Researcher: The target is a DUF2441 domain-containing protein from Brevundimonas, possibly just one domain of it: MRTYYHVDRGRSLRAGLALPLKDGLSVFGQAYWFKITANPPRLDDDATRREHSLETLRRERFGNLPGSRMTALFAAATLEEALLFAERIEPRPMVPVPIFEVTSSRAESRDSLWLDFVAPPDRTEAYHEAYWRGETTNHRPAVGPRRDPHFEVVLQLPVQVGAQVASWLP

The starting design is a 64-residue minibinder: SENEMTAEDWKRQMAGVAGEDTAELRRLKREGRLTPELRESFRKFFEWLHERFGVDTSEYLPEL

Modelled complex:
């Protein structure tokens, strides 16, 4: 079982903590599930619309093969990648952000850059499909710099929190 | 046991979720995009967080 690195931006974890599902959801899932499963769905902001699209597409086209984001904790494969993620936190933290070792029996690496493009709905759907297929972006714009893949590791709960291995402060 | 999520652990984590939603709420207000429908959506979500997890949402509700 491989160790991954989680940036605890909410400063809510402690070493040794076991993170279970609650009502079949992760903390991340608790933040979105209420909204995306309402009838009609409560799609009030861009992040919620994205999560609704991703989970709908997963269920309709991929079934249970890829692990859901609604039952997951997100991590980086290396400490260096976790530190790069911490550097992108907005708004910038005013207190140290801990980074913990984390483990799960199920972990899948996915390219989150697919989720950052602004595009019409049909192209957005194709990008979300590529995310679920585990495809890597190769974004080469005609103008401006190339955008590199942003790998995230999707860890299915339950997750074991290990030691704090770093603290990030800008 | 000491390694298991307690009700206070859940409340702490979901308080973090509330804080992130508050940041989004404030951004929408600054941008003039906080419609009555969005206000009600945020209100319902904060109320659910309080009801389900005991999160203190009294700080956030007046901003709606």
């Amino acid at each position: 079982m491989r160790t991954y690195y989680h940036v605890d931006r909410g400063r809510s974890l402690r070493a040794g903590l076991a993170l279970p599902l609650k009502d079949g959801l992760s903390v991340f899932g608790q933040a979105y599930w209420f909204k995306i499963t309402a009838n009609p769905p409560r799609l009030d902001d861009d992040a919620t619309r994205r999560e609704h699209s991703l989970e709908t597409l997963r269920r309709e086209r991929f079934g249970n093969l890829p692990g859901s984001r609604m039952t997951a904790l997100f991590a980086a494969a290396t400490l260096e990648e976790a530190l790069l993620f911490a550097e992108r936190i907005e708004p910038r933290p005013m207190v140290p952000v801990p980074i913990f070792e984390v483990t799960s029996s199920r972990a899948e690496s996915r390219d989150s850059l697919w989720l950052d493009f602004v595009a019409p709905p049909d192209r957005t759907e194709a990008y979300h499909e590529a995310y679920w297929r585990g495809e890597t972006t190769n974004h080469r714009p005609a103008v401006g710099p190339r955008r590199d893949p942003h790998f995230e590791v999707v860890l299915q709960l339950p997750v074991q929190v290990g030691a704090q291995v770093a603290s990030w402060l800008p | 046991s000491e390694n298991e999520m307690t009700a206070e652990d859940w409340k702490r984590q979901m308080a973090g979720v509330a804080g992130e939603d508050t940041a989004e709420l404030r951004r929408l207000k600054r941008e003039g995009r906080l419609t009555p429908e969005l206000r009600e959506s945020f209100r319902k979500f904060f109320e659910w967080l309080h009801e389900r997890f005991g999160v203190d949402t009294s700080e956030y509700l007046p901003e709606l």

How does it sit?

Modeller: All structures and outcomes here come from predictions, not measurements. The binder's N-terminal loop lies along a target strand, with Asn3 hydrogen-bonding backbone to backbone with target Ala18. In the binder's first helix, Trp10, Met14 and Val17 cover the target's Val27, Gln30 and Ala31. Its second helix sets Phe45 and Trp48 against target Phe34. Salt bridges join binder Asp9, Asp21 and Arg52 to target Arg14, Lys35 and Asp23, respectively. Each variant is compared with the parent sequence, the best design so far.

Researcher: What happens if the binder takes Glu4 to Tyr, Trp10 to Arg and Leu38 to Asn?

Modeller: Predicted affinity falls sharply, and no reliable pose emerges. Trp10 rests on target Pro20, Lys22 and Val27, so arginine probably sacrifices a broad packing surface while bringing positive charge near a lysine. Leu38 also gives up its fit against target Asp44, whereas Glu4 has little contact to lose. We keep the starting design.

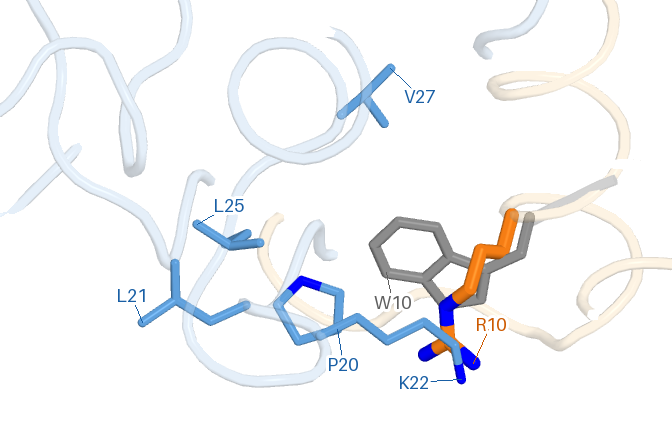
Trp10 to Arg, overlaid on the parent's pose near target Pro20, Lys22 and Val27, with the old side chain gray, the new one orange and target residues blue. These views use one predicted model apiece and draw its polar contacts as dashes; the description keeps to bonds found in a majority of the models.

Researcher: And Glu2 to Gln, Ser41 to His and Phe45 to Gln?

Modeller: That variant is predicted to bind far worse, with its placement uncertain. Glu2 and Ser41 contribute little contact in the parent, so I suspect the loss of Phe45's ring against target Phe34.

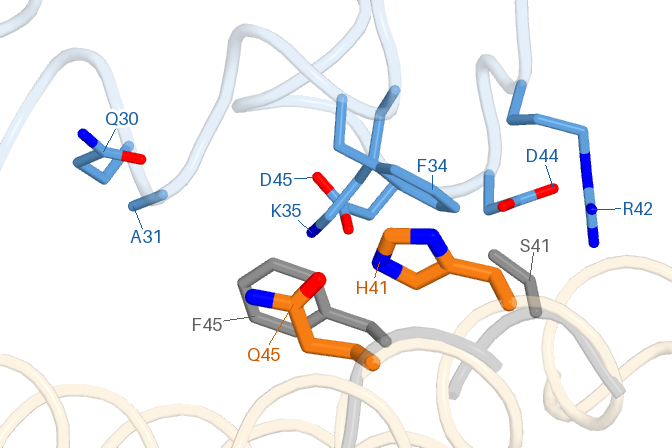
Phe45 to Gln and Ser41 to His, overlaid on the parent's pose near target Phe34 and Arg42.

Researcher: How about Glu4 to Val, Met5 to Tyr and Leu28 to Lys?

Modeller: Computed binding goes up. Tyr5 keeps methionine's packing on target Leu17 and Leu19 and adds hydrogen bonds to Ser12 and the Ala18 backbone. Lys28 reaches acidic target Asp44 and bonds to its backbone, where leucine made no lasting contact. Val4 only grazes the strand. The credit can't be divided, and all three mutations enter the parent sequence.

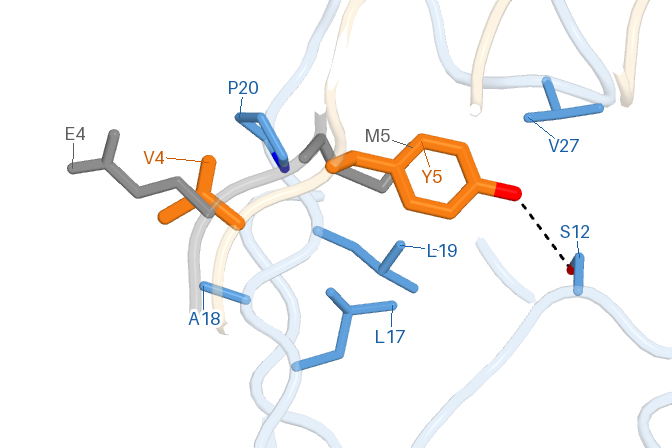
Met5 to Tyr and Glu4 to Val beside target Ser12, Leu17, Ala18 and Leu19.

Researcher: What do Asp9 to Tyr, Lys44 to Pro and Arg52 to Met do?

Modeller: They are expected to hurt badly, and the pose becomes unreliable. The salt bridges to target Arg14 and Asp23 can no longer form. Proline also replaces a lysine lying against target Phe34 and may distort the binder's second helix.

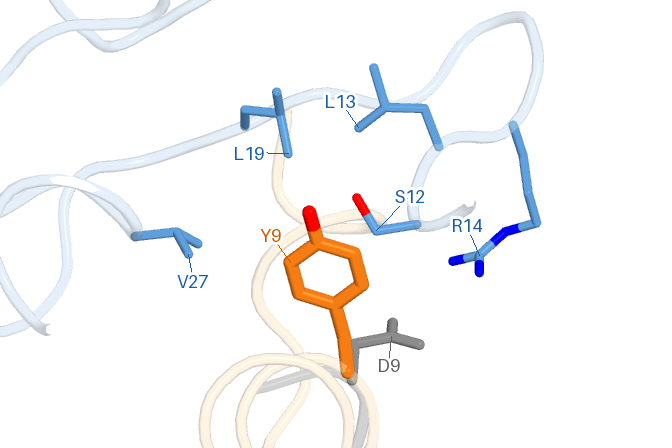
Asp9 to Tyr, overlaid on the parent's pose near target Ser12 and Arg14.

Researcher: Suppose we take Tyr5 to Val, Leu38 to Arg and Phe42 to Lys.

Modeller: Predicted affinity falls steeply, leaving no dependable pose. Leu38 and Phe42 both lean on target Arg42, which could repel their positively charged replacements. Valine may also be too short to cover target Leu17 and Leu19 as tyrosine does.

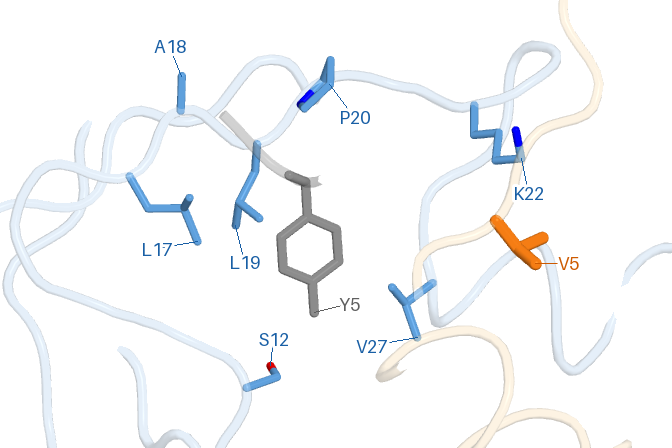
Tyr5 to Val, overlaid on the parent's pose near target Leu17 and Leu19.

Researcher: What about Phe42 to Asn, Phe45 to His and Arg52 to His?

Modeller: Computed binding goes a long way down, without a settled pose. Polar groups replace the rings lying against target Arg42, Phe34 and Lys35, and histidine, shorter and mostly neutral, is unlikely to preserve the salt bridge to target Asp23.

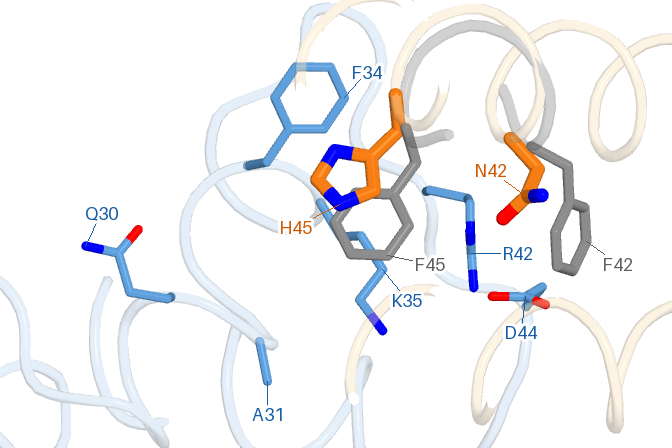
Phe45 to His and Phe42 to Asn, overlaid on the parent's pose near target Phe34, Lys35 and Arg42.

Researcher: And Gly16 to Leu alone?

Modeller: It is predicted to bind better, and Leu16 is carried forward. Glycine makes no steady contact and leucine merely brushes target Gly10, so direct contact explains little. Leucine favors a helix more than glycine does and may steady this one, consistent with binder Gln13 and Met14 now settling against target Val27.

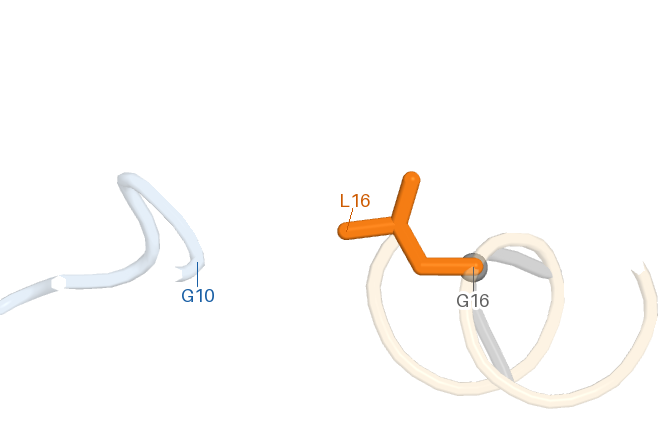
Gly16 to Leu beside target Gly10.

Researcher: How do Ser41 to Asp, Phe45 to Tyr and Trp48 to Ser fare?

Modeller: Predicted affinity falls, so the parent stays. Asp41 gains a salt bridge to target Arg42, but binder Asp21 loses its own to that arginine. Tyr45 still meets target Lys35, yet neither it nor Ser48 covers target Phe34. Uncovering that ring plausibly outweighs the new charge pair.

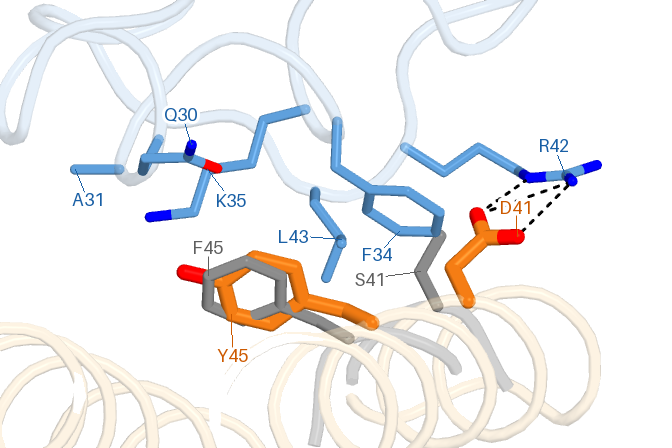
Phe45 to Tyr and Ser41 to Asp near target Phe34, Lys35 and Arg42.

Researcher: What comes of Arg12 to His, Asp21 to Tyr and Lys28 to Arg?

Modeller: The variant is predicted to bind much worse, and it can't be placed reliably. Asp21 pairs with target Lys35 and Arg42, which neutral tyrosine cannot do in the same way. That seems the likeliest cost, since Arg12 hardly meets the target and Arg28 retains the charge suited to target Asp44.

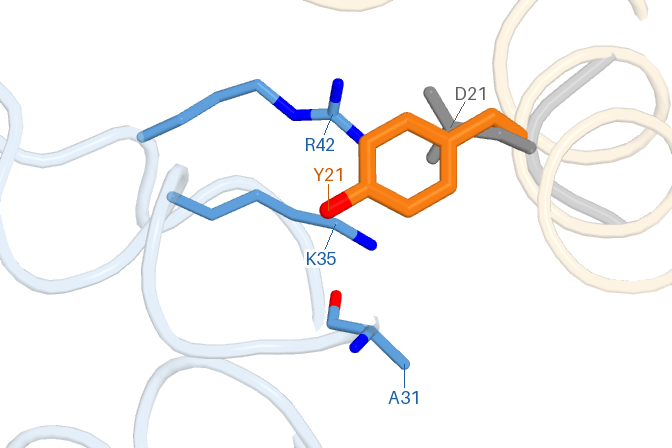
Asp21 to Tyr, overlaid on the parent's pose near target Lys35 and Arg42.

Researcher: And Trp10 to Arg with Lys28 to Glu and Phe45 to Asn?

Modeller: Computed binding goes down drastically, with no trustworthy pose. The binder gives up rings that cover target Val27 and Phe34, and Glu28 would put a negative charge where lysine pairs with target Asp44. Any of these could be responsible.

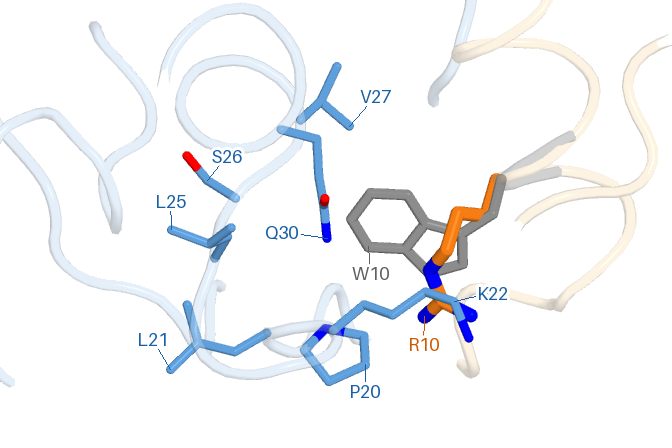
Trp10 to Arg, overlaid on the parent's pose near target Lys22, Val27 and Gln30.

Researcher: What about Tyr5 to Phe, Asp9 to Ser and Phe42 to Gln?

Modeller: Together they are expected to hurt severely, and the binding mode is unclear. Phenylalanine should still suit target Leu17 and Leu19. More likely costs are Asp9's salt bridge to target Arg14 and Phe42's packing on target Arg42.

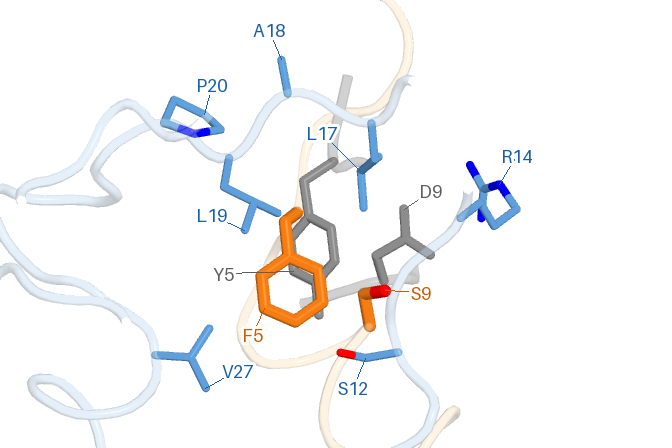
Tyr5 to Phe and Asp9 to Ser near target Arg14, Leu17 and Leu19.

Researcher: Take Tyr5 to His, Val17 to Glu and Phe42 to Ala.

Modeller: Predicted affinity falls a great deal, and no convincing pose remains. Glutamate would press a charge against nonpolar target Ala31, where valine sits. Histidine is a more polar partner for the target's strand leucines, and alanine probably cannot reach target Arg42.

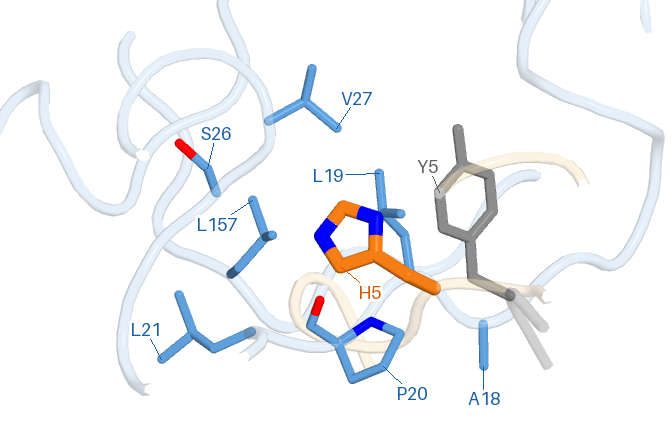
Tyr5 to His, overlaid on the parent's pose near target Ala18, Leu19 and Pro20.

Researcher: How about Tyr5 to Met, Trp48 to Phe and Thr57 to Val?

Modeller: Predicted affinity rises, making this the parent sequence. The restored methionine trades contact with target Ser12 for Pro20, keeping the leucine packing and the Ala18 backbone bond, so tyrosine is evidently dispensable. Phe48 covers target Phe34 as tryptophan did, and binder Phe45 gains contact with target Ala31. Position 57 stays off the interface. No mutation can be credited individually.

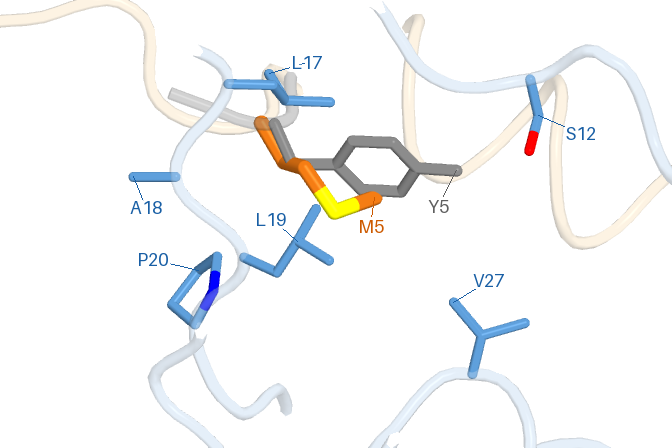
Tyr5 to Met beside target Leu17, Leu19 and Pro20.

Researcher: And Leu38 to Ala, Phe42 to Tyr and Phe53 to Tyr?

Modeller: This combination is predicted to bind far worse. Tyr53 keeps its packing on target Lys22 and Gln30 and adds a hydrogen bond to the latter. However, Ala38 and Tyr42 both leave target Arg42 and only skim Asp44, while binder Met5 loses its backbone bond to the strand. Those losses seem to dominate.

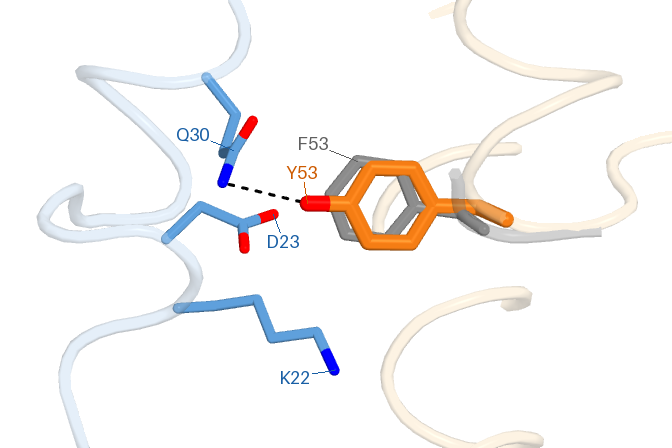
Phe53 to Tyr near target Lys22, Asp23 and Gln30.

Researcher: What happens with Val17 to Phe, Leu38 to Phe and Phe53 to Glu?

Modeller: Computed binding goes sharply down, and the pose is in doubt. Larger rings may crowd the spots where valine meets target Ala31 and leucine meets target Arg42 and Asp44. Glu53 also removes a ring from target Lys22 and Gln30.

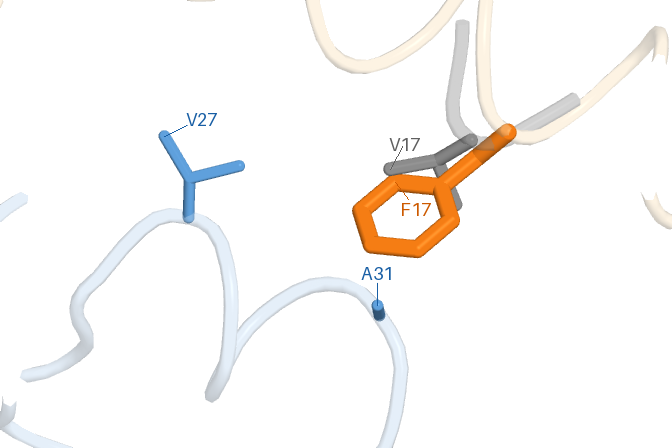
Val17 to Phe, overlaid on the parent's pose near target Val27 and Ala31.

Researcher: And Lys28 to Gly, Leu38 to Ala and Phe48 to Gln?

Modeller: Expect these to hurt badly, as no firm pose is predicted. Shrinking Lys28 and Leu38 strips away side chains that hold target Asp44, and glutamine is probably a poor replacement for the ring against target Phe34.

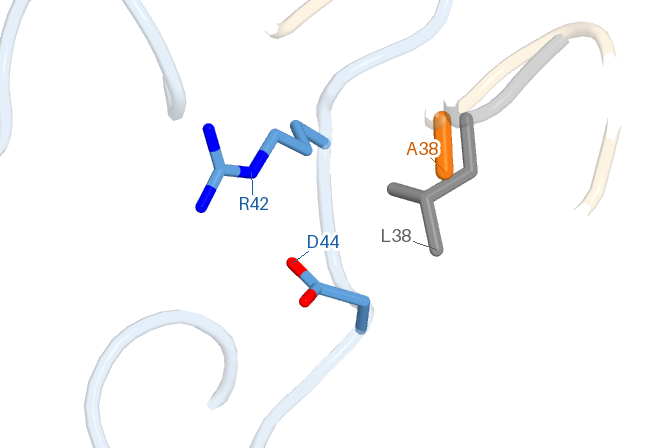
Leu38 to Ala, overlaid on the parent's pose near target Arg42 and Asp44.

Researcher: What does Val17 to Arg do by itself?

Modeller: Predicted affinity falls steeply. Arginine still lies against target Ala31, so the contacts don't explain the drop. My inference is that this spot needs something compact and nonpolar, which also fits the variants carrying glutamate or phenylalanine there.

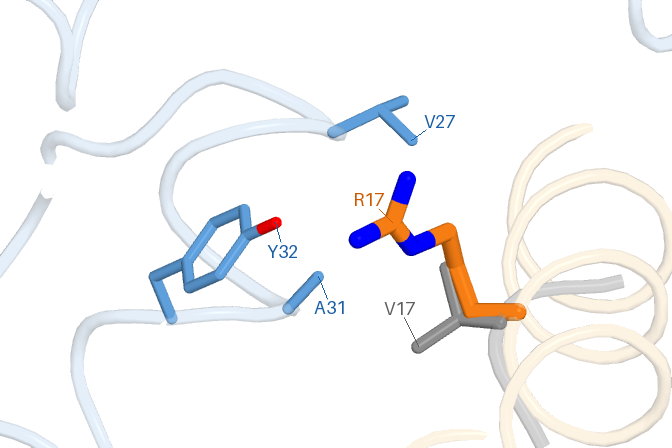
Val17 to Arg near target Val27, Ala31 and Tyr32.

Researcher: How about Asn3 to Asp, Lys44 to Trp and Phe45 to Glu?

Modeller: The variant is predicted to bind much worse and has no reliable placement. Glu45 puts a charge where phenylalanine spans target Ala31, Phe34 and Lys35. Trp44 alters the packing on that same Phe34, and Asp3 may upset asparagine's hydrogen bonds to target Arg14 and the Ala15 backbone.

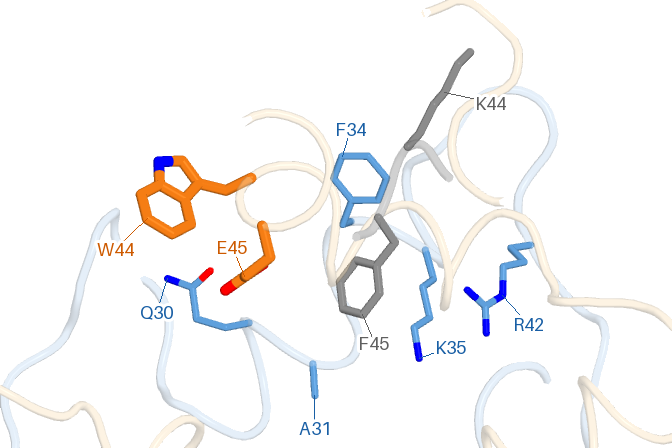
Phe45 to Glu and Lys44 to Trp, overlaid on the parent's pose near target Ala31, Phe34 and Lys35.

Researcher: And Ala7 to Asp, Thr22 to Ala and Glu24 to His?

Modeller: Computed binding goes up, and all three are kept. Asp7 forms a new salt bridge with target Lys22. His24 scarcely touches target Asp45, but removes a negative charge from beside Asp44 and Asp45. Binder position 22 stays clear of the target. Better charge matching is a plausible reason, though the contributions aren't separated.

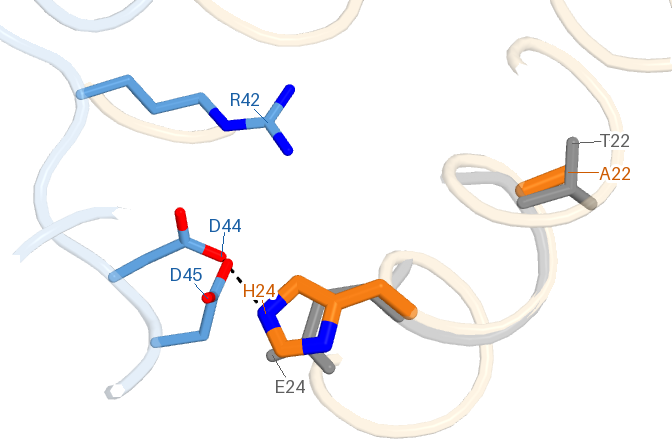
Glu24 to His and Thr22 to Ala near target Arg42, Asp44 and Asp45.

Researcher: Which design is best overall?

Modeller: That one, which has a confidently modelled interface and is predicted to bind far better than the start: SENVMTDEDWKRQMALVAGEDAAHLRRKKREGRLTPELRESFRKFFEFLHERFGVDVSEYLPEL

It differs from the start at binder Val4, Asp7, Leu16, Ala22, His24, Lys28, Phe48 and Val57.

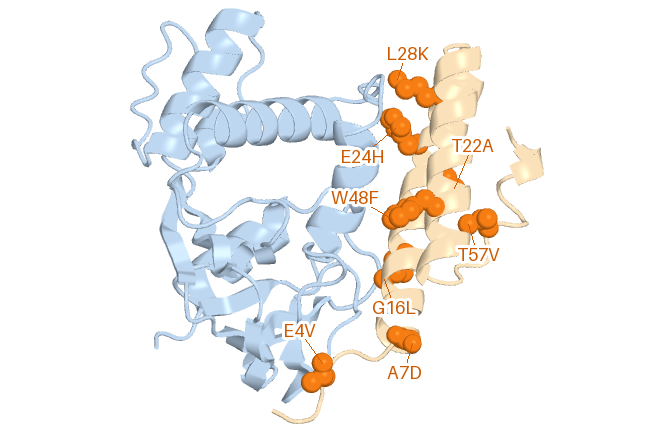
The final complex, with the target pale blue, the binder pale orange and side chains that differ from the start as orange spheres.

Researcher: So what does this target want from a binder?

Modeller: The predictions favor a loop that bonds to the target's Ala18 backbone, with methionine or tyrosine at binder position 5 covering target Leu17 and Leu19. Along the target's helical face, they favor binder Trp10 over Val27, compact Val17 against Ala31, Phe45 and an aromatic at 48 around Phe34, and Phe53 by Gln30. Binder Leu38 and Phe42 support target Arg42, and leucine beats glycine at 16.

Around that packing, they favor complementary charges: binder Asp7, Asp9 and Asp21 facing the target's basic residues, and binder Lys28 and Arg52 facing target Asp44 and Asp23. They disfavor arginine at 17, polar replacements for the packing rings, and acids near target Asp44 and Asp45. A new polar bond appears not to repay lost packing. Only Gly16 to Leu and Val17 to Arg appear in isolation, so the other preferences are inferred from combinations.